Variants of a minibinder against NADH dehydrogenase [ubiquinone] 1 alpha subcomplex assembly factor 3

The target was NADH dehydrogenase [ubiquinone] 1 alpha subcomplex assembly factor 3.

Target sequence: MDMLGQTPAPSTSVDICSSDGFKLNSGVSIYDGNGVLLVGGEAFAWQPWGPELRLVNAKGQWEVSEEAFAVLDLLWPRPDLLILGLGPEMRPLSPAMRRYLGSLGLRVEVLDTRNAASQFNMLATERGVDEVAAALIPIGWREGIGANYD

Starting binder sequence: MTEEEVEEILKSVPKKKTGVKITPADGSPLTKETVLRLFKDLAKGDAKEIAEVIVDKAFEEAGGDDAQFLLMAVKAIKLFKKYLEEEKKKQ

Nothing here was measured experimentally; all structures and binding effects are computational predictions.

The first variant changed binder Lys21 to Glu and Asp26 to Asn, and the modelled interface deteriorated relative to the starting design. In the binder's strand, Glu21 kept the backbone hydrogen bond and packing that lysine had made with target Gln47. In the following loop, Asn26 only grazed target Val28, where aspartate had rested, and binder Ala25 lost target Ile30. Neither substitution could be blamed separately, and the starting design remained the parent.

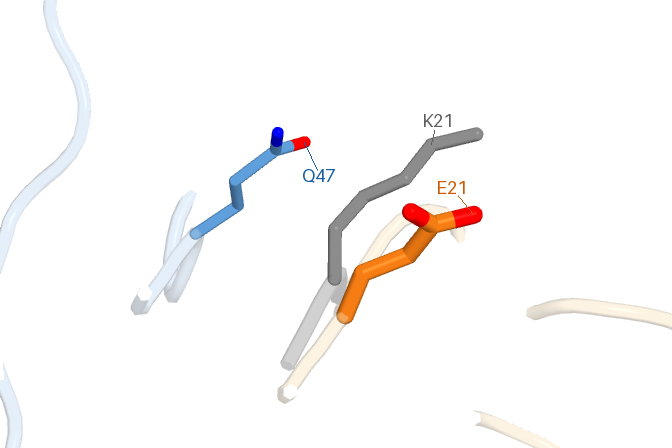
Binder Lys21 to Glu beside target Gln47, with the old side chain in gray, the new one in orange and the target in blue. Here and below, any dashes link polar atoms that lie close in one sampled model; the discussion ignores those that don't recur across predictions.

Changing binder Ile77 to Ser improved the modelled interface greatly. Isoleucine, in the fourth helix, had lain against target Leu74, which serine hardly reached. Elsewhere, binder Leu38 gained target Phe44 and Val71, and binder Lys40 gained target Leu75, although some contacts went, including the backbone hydrogen bond from Leu38 to target Trp76. The smaller side chain may have let the neighbouring second helix settle onto the hydrophobic surface. This variant became the parent.

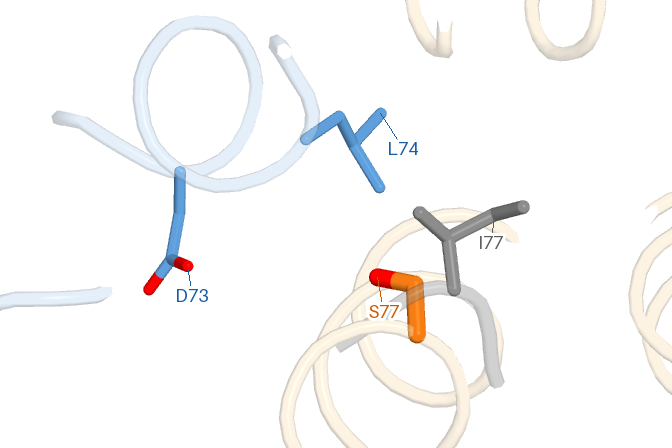
Binder Ile77 to Ser, with target Asp73 and Leu74.

With binder Leu42 to Val and Leu84 to Asp, the modelled interface deteriorated sharply. Both leucines had leaned on target Trp76, one from a loop and the other from the fourth helix. Valine held that contact, whereas aspartate nearly lost it, and binder Leu38 came away from target Phe44. A carboxylate is a poor replacement for leucine against an indole ring, a plausible cause, though the valine may have contributed.

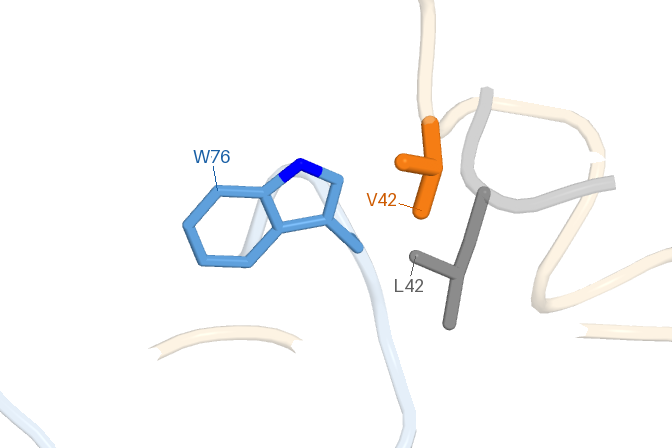
Binder Leu42 to Val beside target Trp76, with the old binder superimposed on the new pose.

Binder Lys40 to Phe together with Leu70 to Trp caused a large deterioration in the model. The loop lysine had lain along target Leu75 and formed a salt bridge with target Asp130; phenylalanine found no lasting contact. In the fourth helix, Trp70 retained leucine's contacts with target Ala70, Val71 and Leu74 and also reached Phe44. The lost charge pair, the added bulk or both could have been responsible.

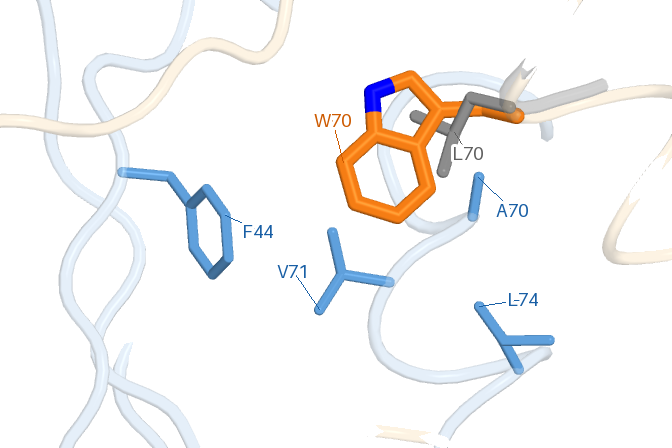
Binder Leu70 to Trp among target Phe44, Ala70, Val71 and Leu74.

The next variant combined binder Thr23 to Phe with Phe39 to Tyr, and the predicted interface deteriorated. Phe23 kept the strand's backbone hydrogen bond to target Ala45 and added packing there, while Tyr39, in the second helix, met target Leu74 as phenylalanine had. However, binder Lys81 lost its hydrogen bonds to the backbone of target Asp73 and Leu74, suggesting an indirect disturbance of the fourth helix.

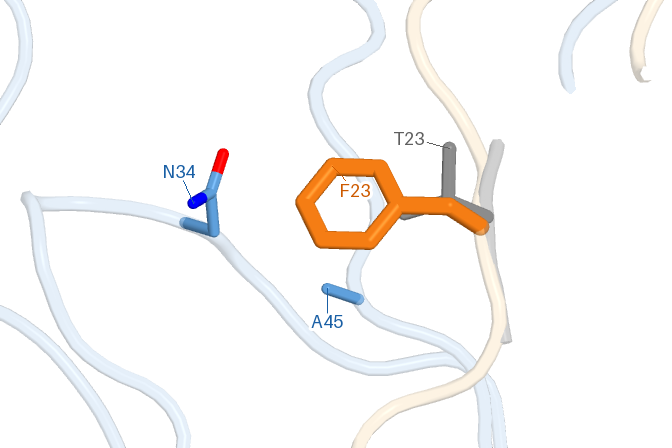
Binder Thr23 to Phe, with target Asn34 and Ala45.

Binder Thr23 to Ile left the modelled interface essentially unchanged. The hydrogen bond to target Ala45 persisted, as expected of a main-chain interaction that needs no threonine hydroxyl. A new hydrogen bond from binder Lys21 to target Asn34 brought no evident advantage, and the substitution was not kept.

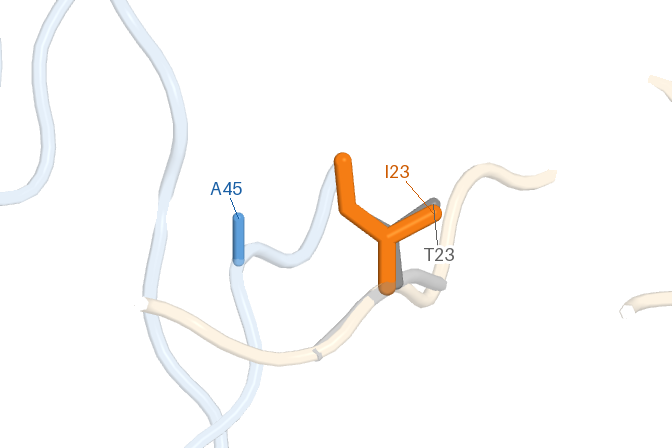
Binder Thr23 to Ile next to target Ala45.

When binder Lys81 to Leu was paired with Glu85 to Thr, the modelled interface deteriorated. Leu81 still touched target Trp76 but could not donate lysine's hydrogen bonds to the backbone of target Asp73 and Leu74. Thr85 gave up glutamate's marginal contact with Trp76, and binder Leu42 and Leu84 also left that ring. These losses apparently outweighed any relief from removing a positive charge near target Arg78.

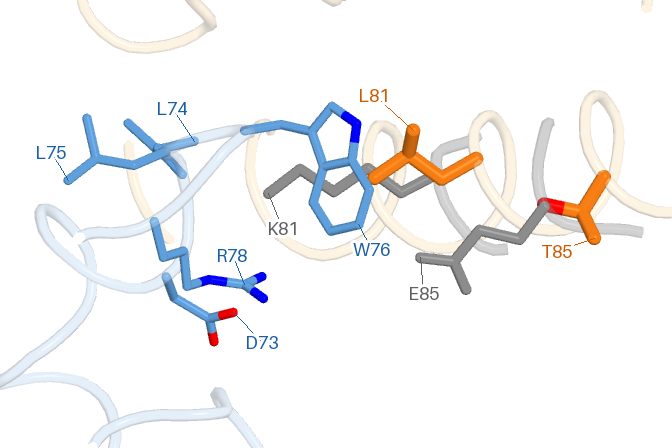
Binder Lys81 to Leu and Glu85 to Thr, with target Asp73, Leu74, Leu75, Trp76 and Arg78.

Binder Asp41 to Gly made the predicted interface deteriorate severely. Glycine preserved the loop's backbone hydrogen bond with target Trp76 but lost aspartate's packing against Trp76 and Pro77. Nearby, binder Leu38 lost target Leu74, and binder Lys40 lost target Leu75. The aspartate probably both supplied contact surface and restrained a loop that glycine made too flexible.

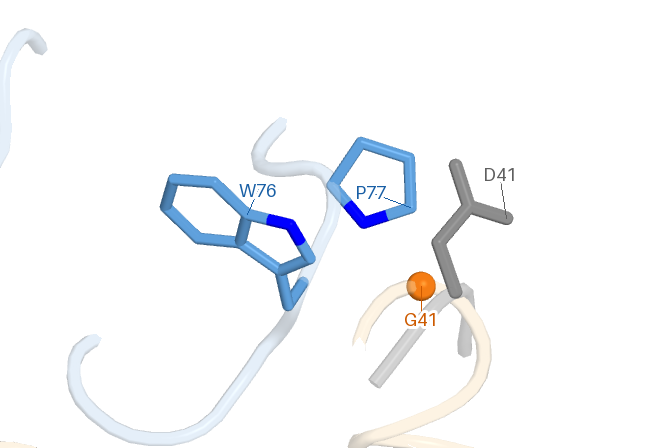
Binder Asp41 to Gly beside target Trp76 and Pro77.

After binder Glu85 to Pro, the modelled interface deteriorated. Glutamate had only brushed target Trp76, and proline made no stable contact. Lacking an amide hydrogen, proline may have distorted the fourth helix, which would fit the loss of the hydrogen bond from binder Lys81, a turn away, to the backbone of target Leu74.

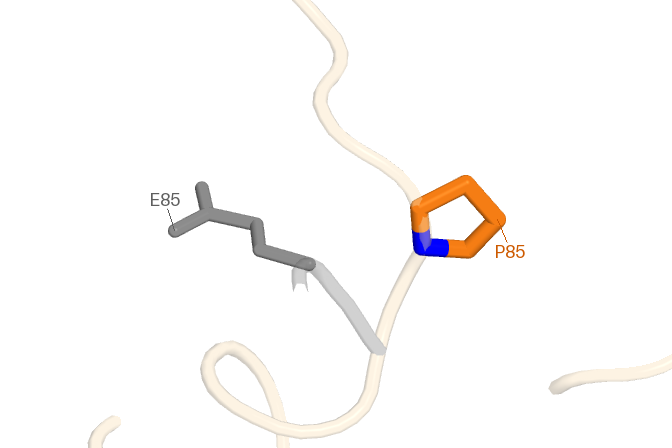
Binder Glu85 to Pro, with the old binder superimposed on the new pose.

Changing binder Leu70 to Phe led to a deterioration of the computed interface. The ring met the same target residues as leucine, Ala70, Val71 and Leu74. Yet binder Lys21 and Ile22 lost their packing against target Gln47 and Trp46, respectively, and binder Leu38 lost target Val71. Accommodating the ring seemed to cost contacts elsewhere.

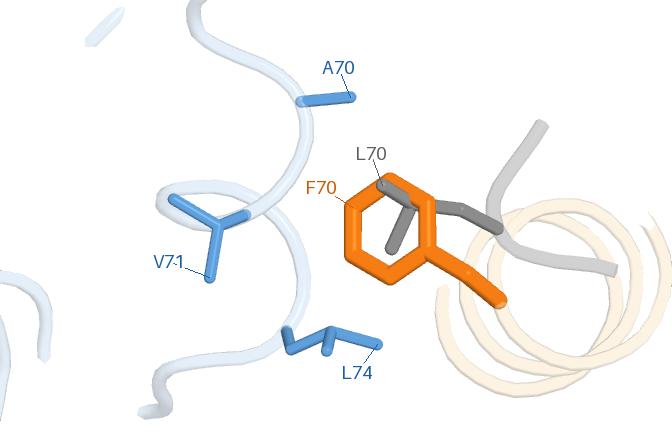
Binder Leu70 to Phe, with target Ala70, Val71 and Leu74.

Binder Phe39 to Tyr was then tried alone, and the modelled interface deteriorated. Contact with target Leu74 survived, but binder Lys81 lost its hydrogen bond to that residue's backbone, and binder Leu84 left target Trp76. The added hydroxyl may be poorly suited to this nonpolar spot, and could have been enough to explain the earlier result alongside Phe23.

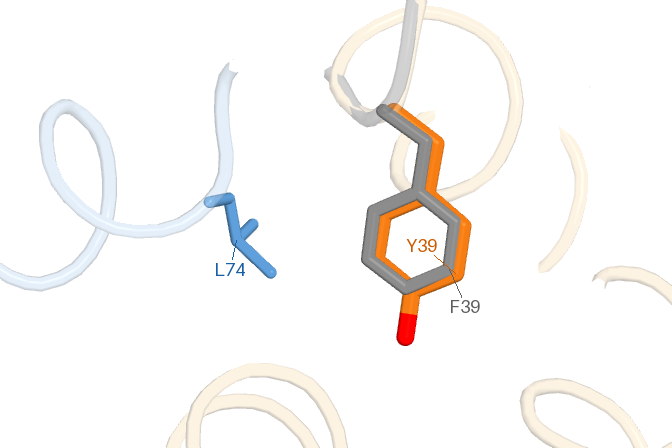
Binder Phe39 to Tyr against target Leu74.

Binder Leu10 to Ile with Phe39 to Ile made no appreciable difference in the model. Position 10, in the first helix, had no persistent target contact with either side chain, and Ile39 took over the packing against target Leu74. Backbone hydrogen bonds to target Trp76 were gained as packing was lost elsewhere. An aromatic ring thus appeared dispensable at position 39, but the parent was retained.

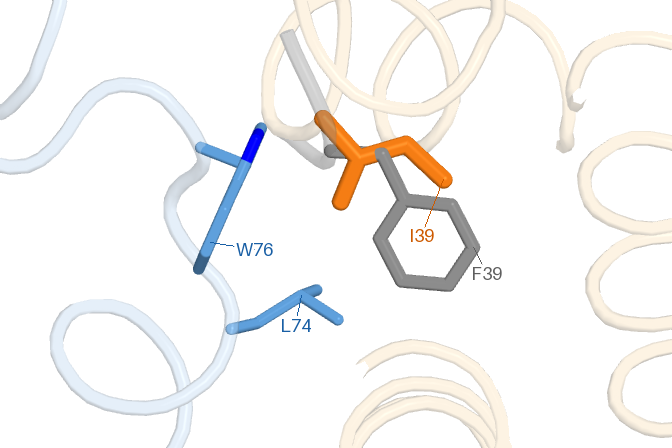
Binder Phe39 to Ile, with target Leu74 and Trp76.

With binder Arg37 to Tyr and Leu84 to Ile, the modelled interface held level. In the second helix, arginine's salt bridge to target Glu42 gave way to tyrosine packing against that residue and a hydrogen bond to the backbone of target Gly40, perhaps an even trade. Ile84 maintained the hydrophobic contact with target Trp76. Neither substitution was carried forward.

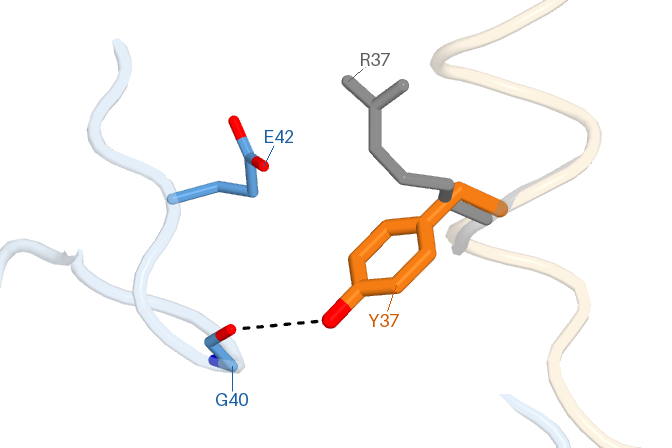
Binder Arg37 to Tyr near target Gly40 and Glu42.

Binder Ala25 to Leu and Leu70 to Pro came next, and the modelled interface deteriorated greatly. Leu25 added target Val28, Ile30 and Ala45 to alanine's contacts but lost the backbone hydrogen bond with target Ala43. Pro70 abandoned leucine's hydrophobic partners for target Glu67, and contacts shifted along the fourth helix. Proline probably disrupted that helix, though its effect could not be separated from that of Leu25.

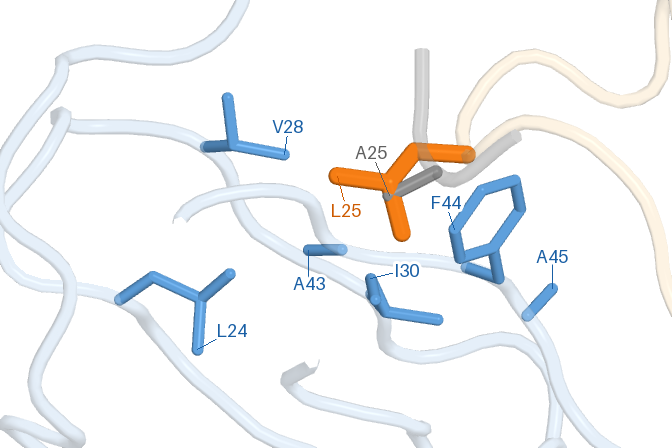
Binder Ala25 to Leu among target Leu24, Val28, Ile30, Ala43, Phe44 and Ala45.

Binder Leu70 to Tyr caused the predicted interface to deteriorate. Tyrosine kept leucine's contacts and added a hydrogen bond to the backbone of target Val71, but binder Val20, Lys21 and Ile22 lost packing against target Pro48, Gln47 and Trp46, respectively. As with phenylalanine, a larger residue here seemed to compromise the fit of the strand.

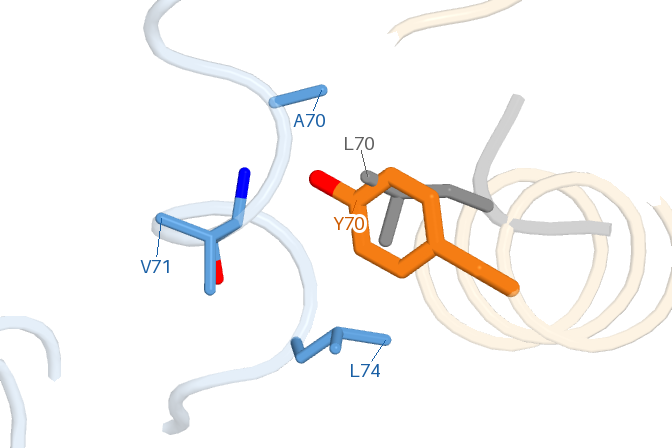
Binder Leu70 to Tyr, with target Ala70, Val71 and Leu74.

When binder Lys16 to Ser was combined with Thr34 to Ile, the modelled interface improved. The loop lysine had lacked a regular partner, whereas Ser16 hydrogen-bonded to target Glu67, and nearby binder Thr18 gained target Ser65. In the second helix, Ile34 met target Phe44 as threonine had, but with a wholly nonpolar side chain. Either change could have supplied the gain, which came even though binder Leu70 lost target Val71 and Leu74. This variant became the parent.

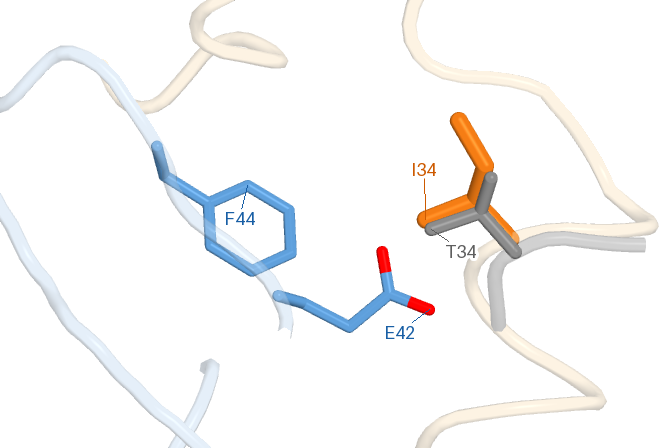
Binder Thr34 to Ile beside target Glu42 and Phe44.

Binder Glu85 to Met left the modelled interface about where it was. Methionine lay against target Trp76, which glutamate had only skimmed, but this extra contact brought no clear benefit, and the substitution was not adopted.

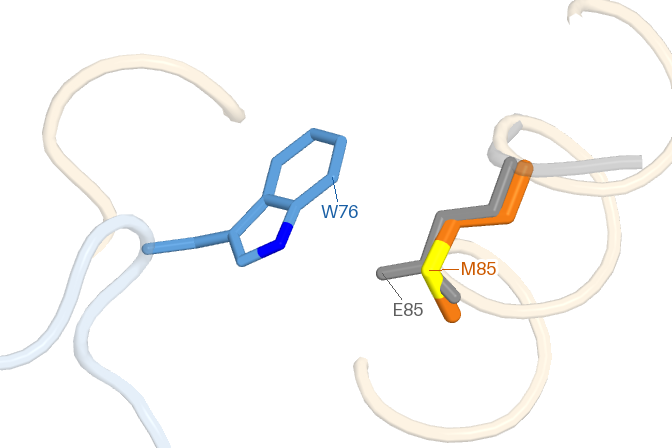
Binder Glu85 to Met next to target Trp76.

The best design overall carried Lys16 to Ser, Thr34 to Ile and Ile77 to Ser. Its interface was confidently predicted and greatly improved over that of the starting design.

Final binder sequence: MTEEEVEEILKSVPKSKTGVKITPADGSPLTKEIVLRLFKDLAKGDAKEIAEVIVDKAFEEAGGDDAQFLLMAVKASKLFKKYLEEEKKKQ

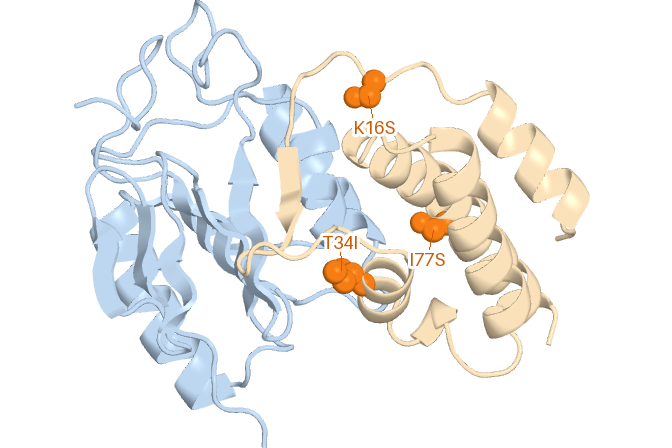
The whole final complex, with the target in pale blue, the binder in pale orange and the side chains that differ from the start as orange spheres.

For this target, the predictions favored a binder whose residues 21, 23 and 25 paired through their backbone with target Gln47, Ala45 and Ala43. Beside that pairing, nonpolar side chains at binder positions 22, 34, 38, 39 and 74 covered the target surface around Phe44, Val71 and Leu74, with phenylalanine or isoleucine serving at 39. Target Trp76 was best surrounded by binder Asp41, Leu42, Lys81 and an aliphatic residue at 84. The preferred polar contacts ran from binder Lys40 to target Asp130, from Lys81 to the target backbone and from Ser16 to target Glu67, while target Glu42 accepted arginine or tyrosine at binder position 37.

Along the binder's fourth helix, the predictions favored a small serine at 77 and leucine over aromatic residues at 70. They disfavored proline in that helix, glycine at 41 and tyrosine at 39. Less certainly, because the evidence came from paired substitutions, they also argued against removing the lysines at 40 and 81 or placing aspartate at 84. Extra contacts from a larger side chain did not by themselves improve the modelled interface.